Fitting a nanobody to the strand edge of a dodecin

How does a protein grip a surface where greasy and charged side chains sit side by side? This site on a bacterial dodecin domain-containing protein offers a beta strand with backbone groups available for hydrogen bonding, a neighbouring helix, and a patch of sheet that mixes valine and leucine with acids and arginines. A binder has to cover the hydrocarbon without stranding a charge away from water. All the structures and effects on binding described here come from computer prediction, and none from a laboratory measurement.

The target sequence: MTLLKSIEVVAESDQSWEDAARRGIRIASQTIRNIRSMSVTDFEAVVDGDEIRLFRVHAKIAFAREPMDDGVAR

The starting nanobody: QVQLVETGGGLVQAGGSLRLSCAASGRGAGTYTIAWFRQAPGTEREFVALIRYDGSTTYADSVKGRFVISRDNDKNMAYLQMNSLKSEDTAIYYCGAGWVIIRYGGGIDDGGFYWGQGTQVTVSS

Predicted starting complex, target first:
């Protein structure tokens, strides 16, 4: 049986919300194995001088961990 | 590409105050989140406070009400005003900058920040 865990990420980009999400995944993957999905919960834009300066996503990243027979998840 | 320089550390008596400064420079530095982490000998690096480009802030529970983070976007500077200092606050304080923050069970970790070299804060009783 596969256990799914999640972490929260706030990721920003000066290019787009898509790029912000991709950065979030790339960074999380440096320490988290078996990433399965990302659920974006909010899109925000930081506006300065009538222009968007940053694209921000709030997201949950789901990843799989194997359960242990002694009840301790890894 | 991005360089961060901390200043303002030193020796201070318990109950006293210090103000740390973080100067960020380089391509893209103007819009990064700026954060302070600290590390005492024999411990892991610990989140202290962050401030985003739009001015929103997050603090560790251990410093809420005592520390204030601020930034000057025109100068690419961030400041940490540290009041009511305790011996537990003794550490090397690092400023970092980046666009990705990861939350683990209520804790905050960076997402591949650029880091400064650190400044020592020592609080004597």
């Amino acid at each position: 049986m596969t256990l799914l865990k999640s972490i929260e990420v706030v990721a920003e980009s000066d290019q787009s919300w898509e790029d912000a999400a991709r950065r979030g995944i790339r960074i999380a993957s440096q320490t988290i194995r078996n990433i399965r999905s990302m659920s974006v919960t909010d899109f925000e834009a930081v506006v300065d001088g009538d222009e968007i300066r940053l694209f921000r996503v709030h997201a949950k990243i789901a990843f799989a961990r194997e359960p242990m027979d002694d009840g301790v998840a890894r | 590409q991005v360089q961060l320089v901390e200043t303002g550390g030193g020796l201070v008596q318990a109950g006293g105050s210090l103000r740390l400064s973080c100067a960020a420079s380089g391509r893209g530095a103007g819009t990064y989140t700026i954060a302070w982490f600290r590390q005492a000998p024999g411990t892991e690096r610990e989140f202290v406070a962050l401030i985003r480009y739009d001015g929103s802030t997050t603090y560790a529970d251990s410093v809420k009400g005592r520390f204030v983070i601020s930034r000057d976007n025109d100068k690419n500077m961030a400041y940490l005003q540290m009041n009511s200092l305790k011996s537990e606050d003794t550490a090397i304080y690092y400023c970092g900058a980046g666009w990705v923050i990861i939350r683990y069970g209520g804790g905050i970790d960076d997402g591949g920040f650029y880091w400064g070299q650190g400044t020592q804060v020592t609080v004597s009783s």

Residues are numbered sequentially along each chain, without an antibody numbering scheme. Mutations are always in the binder, and each mutant is compared with the parent sequence, meaning the best design so far.

Problem: What does Y53->K/V100->R/I101->D do? In CDR2, Y53 lies against target V46, R53 and L54 and hydrogen bonds to D48. In CDR3, V100 meets target A11, R23 and I27, and I101 pairs backbones with target V10.

Solution: The mutant comes out far behind in the prediction, with no reliable placement on the target. Three charges arrive at largely nonpolar contacts, where shedding their water is probably costly.

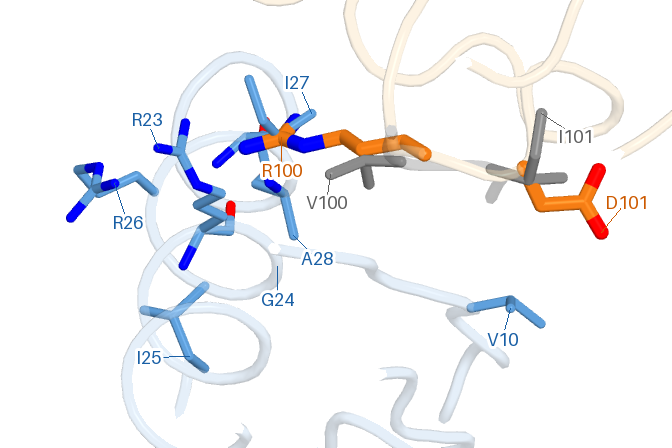
V100->R and I101->D overlaid on the parent's pose near target V10, R23 and I27, with old side chains gray, new ones orange and target residues blue. The close-ups each come from a single predicted structure, whose polar contacts are dashed; some don't hold up in repeat predictions, and the text doesn't count them.

Problem: How does Y53->L/I101->P/I102->T/R103->T fare? Besides the Y53 and I101 contacts, this involves I102, which nestles against target V9, I27 and A28, and R103, which touches target E8 and bonds to its backbone.

Solution: It falls far behind, and the model cannot settle on a complex. Proline lacks the backbone NH used in strand pairing, making it a suspect, though any of the four could contribute.

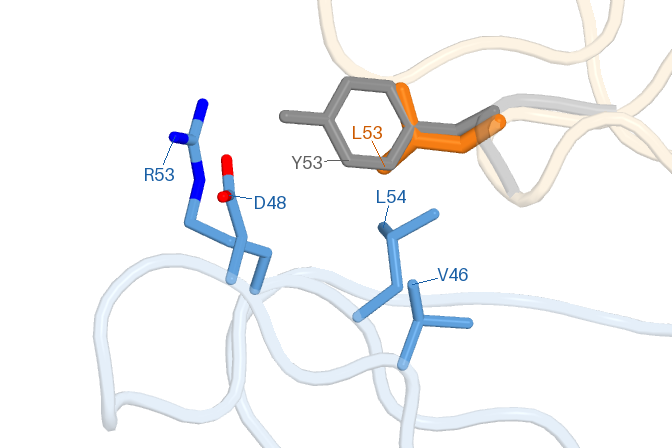
Y53->L overlaid on the parent's pose beside target V46, D48, R53 and L54.

Problem: What about V100->L alone, which adds one carbon to the side chain touching target A11, R23 and I27?

Solution: The prediction puts it far behind, without a dependable pose. Both residues are hydrophobic, so shape is the likely issue. The space between the target's strand and helix seems to suit a short side chain, and valine's branching also favors an extended backbone.

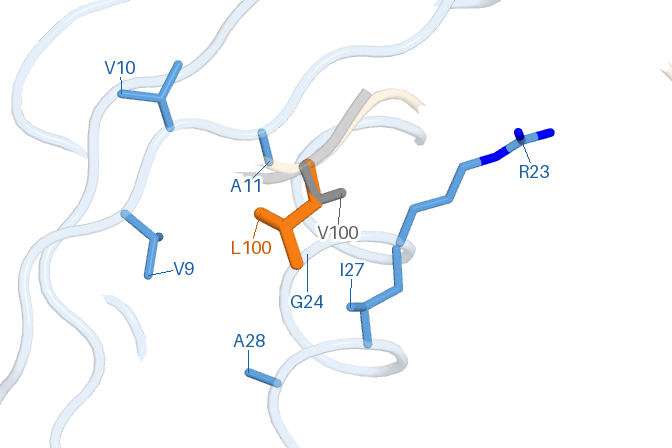
V100->L among target A11, R23, G24 and I27.

Problem: Where does Y53->G/W99->Q/V100->F/Y104->W land? Y53 and V100 have the contacts already described. W99 pairs backbones with target E12 and spreads over E12, S13, D14, R23 and L54, while Y104 rests on target I7.

Solution: Far behind, again with no trustworthy complex. Phenylalanine may overfill a space where even leucine fares poorly, so this says little about the other mutations.

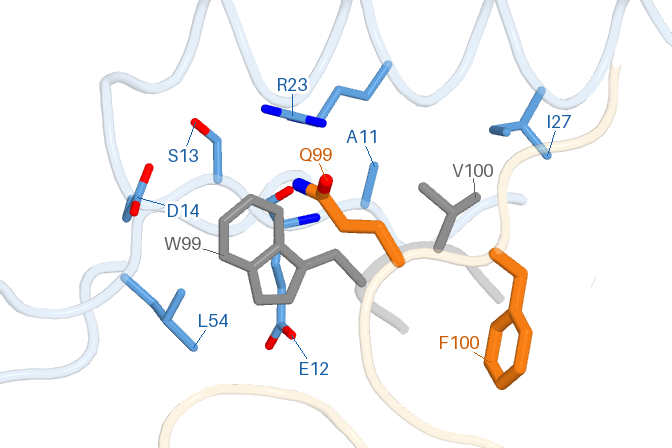
V100->F and W99->Q overlaid on the parent's pose near target A11, E12, R23 and I27.

Problem: What follows from T33->I in CDR1, where the threonine only grazes target E12?

Solution: This mutant comes out ahead in the prediction and becomes the parent sequence. I33 sits firmly against target E12, and binder I101 gains side-chain contact with target V10, although Y53 loses target V46. Glutamate has a hydrocarbon stem below its charge, which isoleucine probably covers better than threonine does.

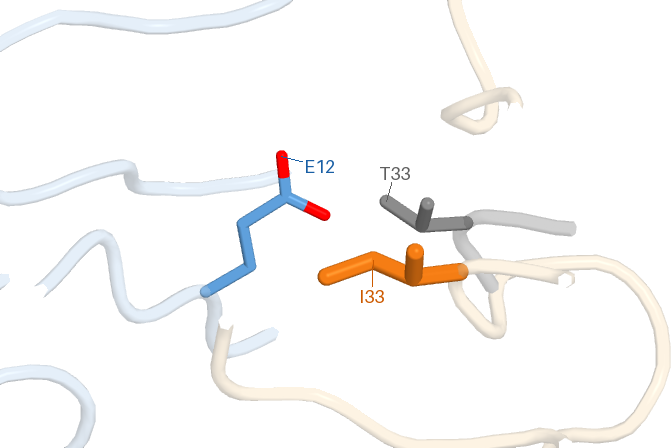
T33->I next to target E12.

Problem: What is the effect of R52->V/Y53->A/I101->F/G111->D? R52 presses against the similarly charged target R56, Y53 covers target R53 and L54, I101 holds target V10, and G111 skims target I27.

Solution: The mutant trails by a wide margin, though it still docks. V52 and F101 keep their neighbours, while A53 only brushes target R53, L54 and R56, and D111 lightly meets target I27, Q30 and T31. Losing the tyrosine's broad surface is one plausible cost.

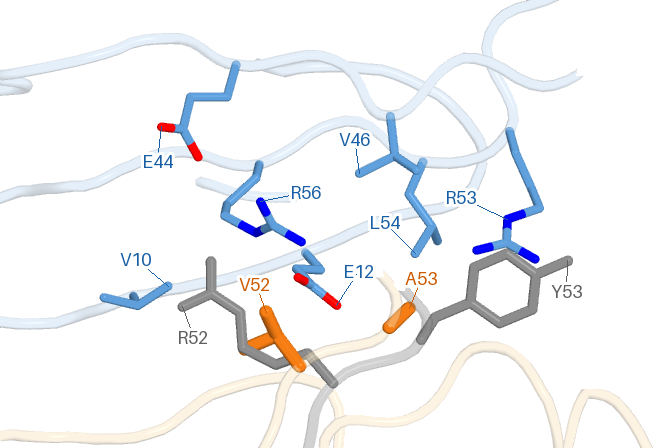
Y53->A and R52->V near target R53, L54 and R56.

Problem: How does the model treat Y53->I/V100->L/D109->Q/G112->A? Y53 lies on target R53 and L54, and V100 on target A11, R23, G24 and I27. D109 just reaches target T31, and G112 grazes target I27 and Q30.

Solution: It finishes far behind, with no convincing pose. V100->L did the same alone in the earlier parent, so it may be enough to explain this.

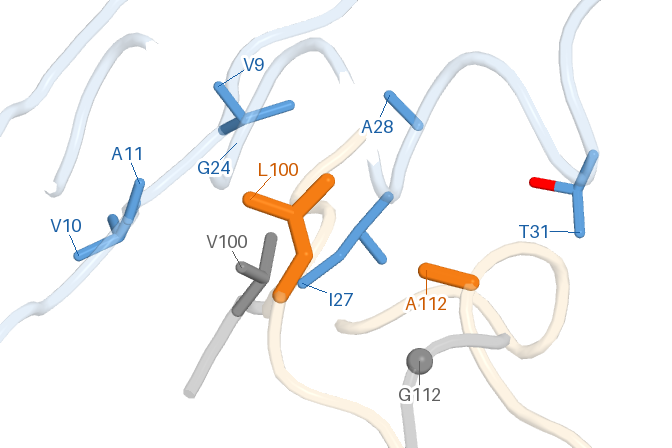
V100->L and G112->A near target A11, G24, I27 and T31.

Problem: What happens with I33->K, which puts a positive charge where isoleucine touches target E12?

Solution: The prediction drops it far behind and finds no reliable complex. An acid nearby does not guarantee a salt bridge. Since both threonine and isoleucine can dock, the position may be too confined for a long, charged side chain.

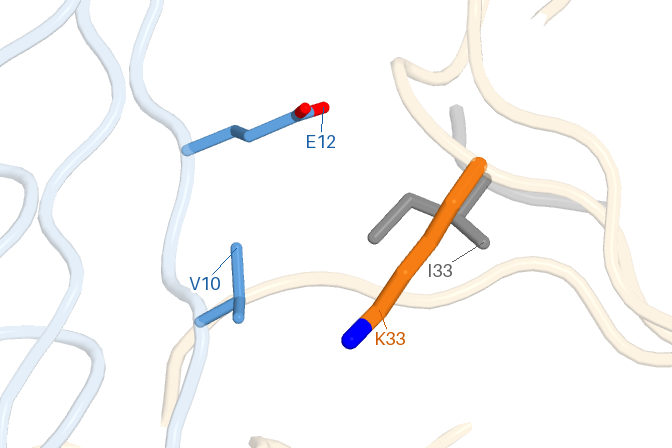
I33->K overlaid on the parent's pose beside target V10 and E12.

Problem: What does R103->Q change, given that the arginine's steady contact is a backbone hydrogen bond with target E8?

Solution: This one comes out behind. Q103 keeps the bond and leans on target E8, but contacts disappear between binder R52 and target R56, I101 and target V10, and I102 and target V9. The side chain may help seat the whole loop, though the contacts do not show how.

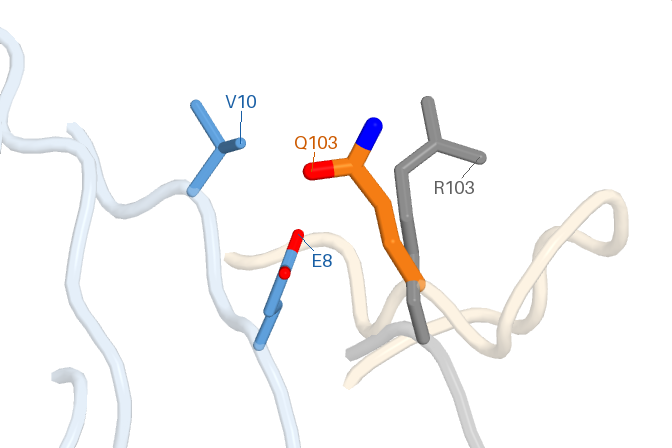
R103->Q beside target E8 and V10.

Problem: How does I102->M/G111->M/G112->V compare? I102 fits against target V9, I27 and A28, both glycines skim target I27, and G112 also reaches Q30.

Solution: It ends up far behind, and its placement is uncertain. Bulk at both glycines could crowd the target helix or distort CDR3, and methionine may fill isoleucine's space poorly.

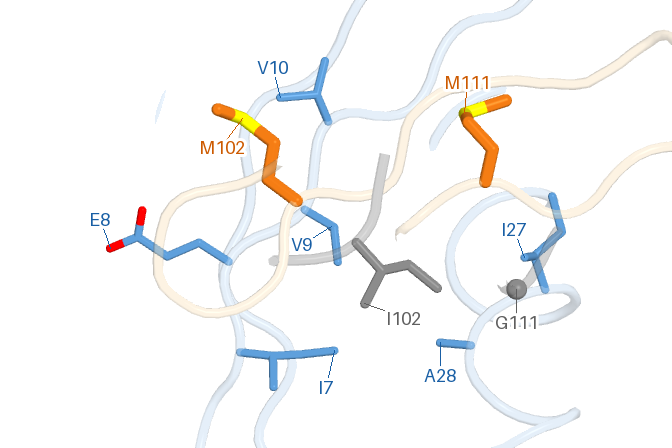
I102->M and G111->M near target V9, I27 and A28.

Problem: What comes of R52->Y/W99->S/G111->A? R52 abuts target R56, W99 bonds to the backbone of target E12 and covers E12, S13, R23 and L54, and G111 grazes target I27.

Solution: The mutant pulls ahead in the prediction, and all three mutations enter the parent sequence. Y52 lies against target V10 and R56 with no charge repulsion, S99 keeps only the backbone bond, and A111 brushes target I27, Q30 and T31. Binder T31 gains contact with target R53, while I101 loses its side-chain contact with target V10. The credit cannot be divided, but the tryptophan appears dispensable in this combination.

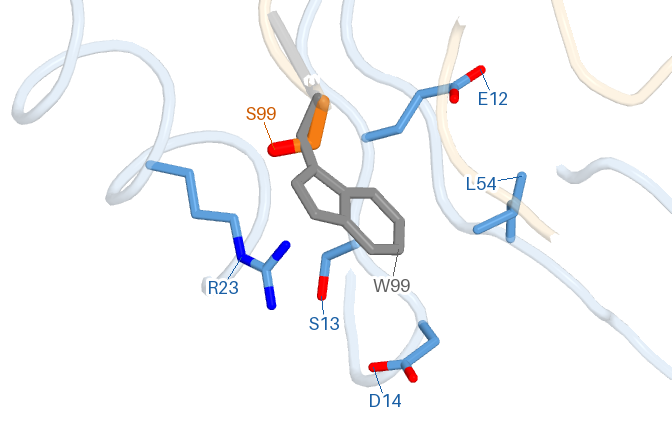
W99->S near target E12, S13, R23 and L54.

Problem: Where does S99->L/R103->K/Y104->R stand? S99 and R103 pair backbones with target E12 and E8, respectively, and Y104 now only grazes target I7.

Solution: It comes out about level, and the parent sequence stays. Both backbone bonds persist, L99 reaches target R23, K103 forms a salt bridge with target E8, and R104 brushes target T31 and I32. Binder D54 gains contact with target V46, and D109 hydrogen bonds to target T31. These additions bring no predicted gain, for reasons the contacts leave unclear.

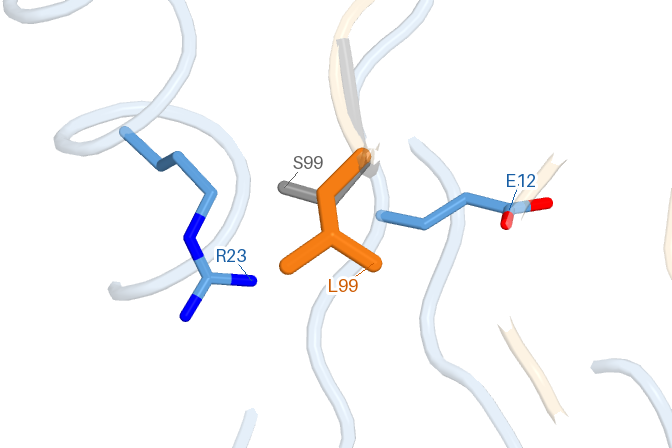
S99->L beside target E12 and R23.

Problem: What about S99->R/I101->K/Y104->H? The first two pair backbones with target E12 and V10, and Y104 lightly touches target I7.

Solution: The mutant lands far behind, with no credible docking. R99 could be repelled by target R23, and K101 brings a charge next to the nonpolar target V10, but neither is tested alone.

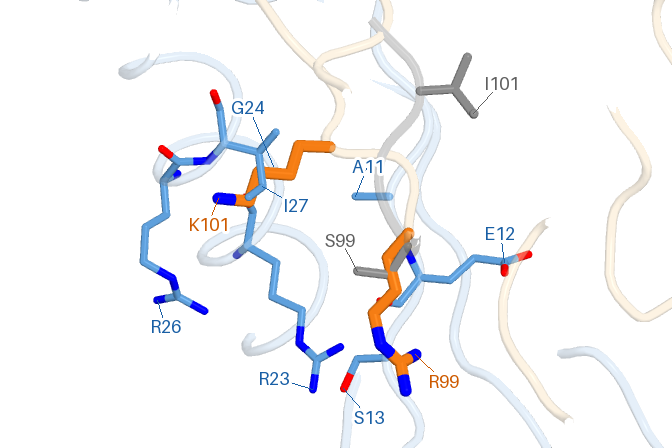
S99->R and I101->K overlaid on the parent's pose near target A11, E12 and R23.

Problem: How does D54->E/T58->E/R103->Y/Y104->R do? D54 forms a salt bridge with target R56, T58 has no lasting target contact, R103 pairs backbones with target E8, and Y104 grazes target I7.

Solution: It comes out ahead in the prediction, and the parent sequence takes all four mutations. E54 keeps the salt bridge and reaches target V46, despite approaching the like-charged E44. Y103 keeps the backbone bond and rests on target E8, R104 hydrogen bonds to both side chain and backbone of target T31, and E58 still makes no steady contact. Added anchoring on both the sheet and the helix may explain the gain.

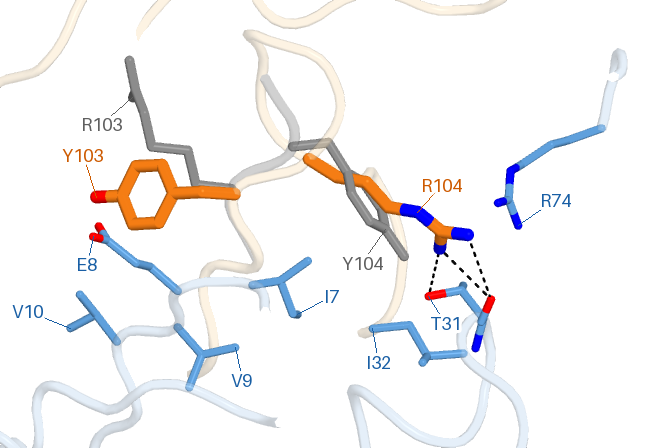
Y104->R and R103->Y near target E8, V10, T31 and I32.

Problem: What does Y52->K do to a position where the ring lies against target V10 and R56?

Solution: The two designs finish roughly even, so Y52 stays. K52 loses the ring's contacts and sits near the positive target R56, while binder Y103 picks up target V10, perhaps compensating. This cautions against crediting the earlier gain to charge removal at 52.

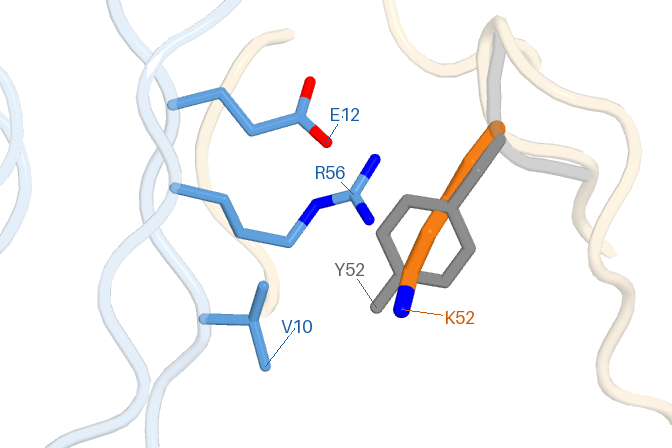
Y52->K among target V10, E12 and R56.

Problem: What results from T31->S/E54->Q/I102->S/Y103->H? Binder T31 touches target R53 and L54, E54 meets target V46 and R56, I102 sits against target V9, I27 and A28, and Y103 lies along target E8.

Solution: The prediction leaves it far behind, with no settled pose. Serine cannot fill the hydrophobic space at 102 and glutamine cannot form a salt bridge, and either loss could matter.

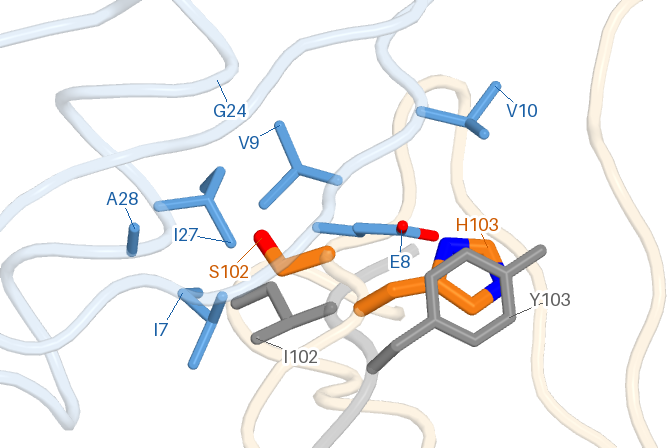
I102->S and Y103->H overlaid on the parent's pose near target E8, V9, I27 and A28.

Problem: How does I33->T/I102->W/R104->P/G112->L turn out? I33 touches target E12, I102 contacts target V9, I27 and A28, R104 bonds to target T31, and G112 skims target I27 and Q30.

Solution: It comes out far behind, in a shifted pose. T33 hydrogen bonds to target E12, W102 pairs backbones with target V10, P104 only grazes target E8, and L112 has no steady contact. Despite some new contacts elsewhere, V100 loses target A11 and G24, and Y53 loses target L54. Tryptophan may be too large for isoleucine's place, pushing the loop out of register.

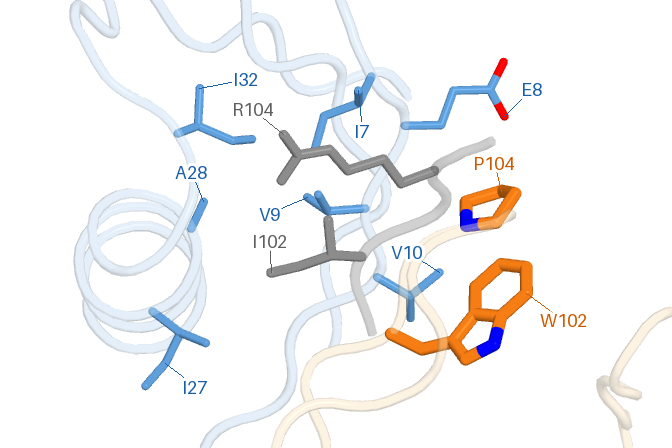
I102->W and R104->P near target E8, V9, V10 and I27.

Problem: What is the outcome of T31->S/E54->K/S99->D? Binder T31 touches target R53 and L54, E54 meets target V46 and bridges to R56 near E44, and S99 pairs backbones with target E12.

Solution: This mutant falls behind. D99 keeps its backbone bond and adds a salt bridge with target R23, while K54 touches target V46 and bonds to the backbone of V47. However, the bridge to target R56 is gone, S31 loses target R53, and R104 loses its bond to the backbone of target T31. These losses apparently outweigh the gains.

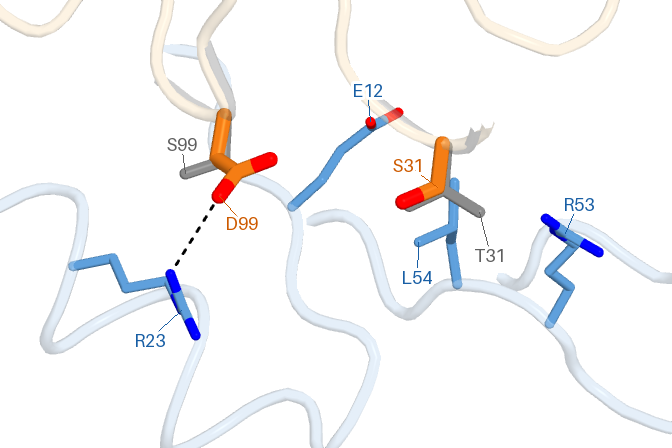
S99->D and T31->S near target E12, R23, R53 and L54.

Problem: What happens with Y53->H, where tyrosine covers target R53 and L54 and hydrogen bonds to D48?

Solution: It draws about level in the prediction, and Y53 is kept. H53 covers the same residues and hydrogen bonds to target R53 instead, while binder E54 sits near the like-charged target E12. Either polar ring seems able to serve here.

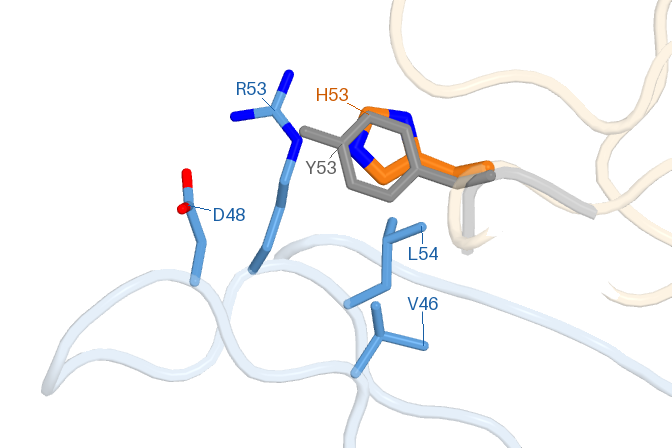
Y53->H beside target D48, R53 and L54.

The best design overall carries T33->I/R52->Y/D54->E/T58->E/W99->S/R103->Y/Y104->R/G111->A. It comes out far ahead of the start in the prediction, with a confidently modelled interface.

The final sequence: QVQLVETGGGLVQAGGSLRLSCAASGRGAGTYIIAWFRQAPGTEREFVALIYYEGSTEYADSVKGRFVISRDNDKNMAYLQMNSLKSEDTAIYYCGAGSVIIYRGGGIDDAGFYWGQGTQVTVSS

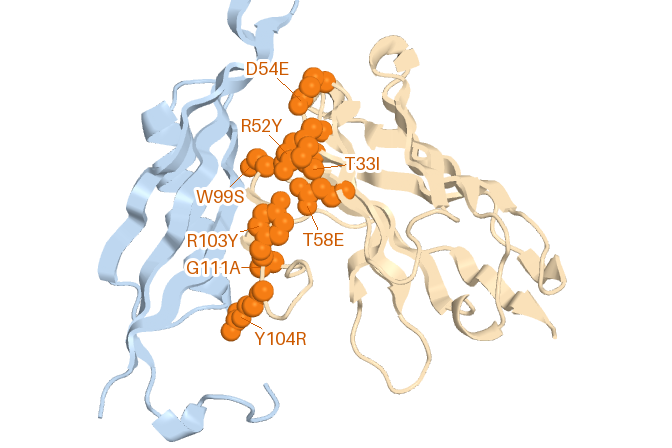
The final complex, with the target pale blue, the binder pale orange and side chains that differ from the start as orange spheres.

The predictions favor a CDR3 that extends the target's sheet, with binder positions 99, 101 and 103 pairing backbones with target E12, V10 and E8. Between them, V100 and I102 fit against the target's strand and helix. These compact, branched hydrophobes are best left alone: leucine at 100 is heavily penalized by itself, and every mutant altering 101 or 102 falls far behind, though always alongside other mutations. Position 99 can be small, and the best design has tyrosine at 103, where glutamine is disfavored, with R104 reaching target T31.

Around that core, the model prefers isoleucine at 33 against target E12 and accepts tyrosine or histidine at 53 over target R53 and L54. The leading designs also keep threonine at 31 and an acid at 54 facing target R56, while 52 tolerates tyrosine or lysine. The predictions argue against lysine at 33 and, less directly, against charges at 100 and 101, proline in the paired strand, and bulk at 111 and 112. Preserving the loop's close fit appears to matter more than adding a salt bridge.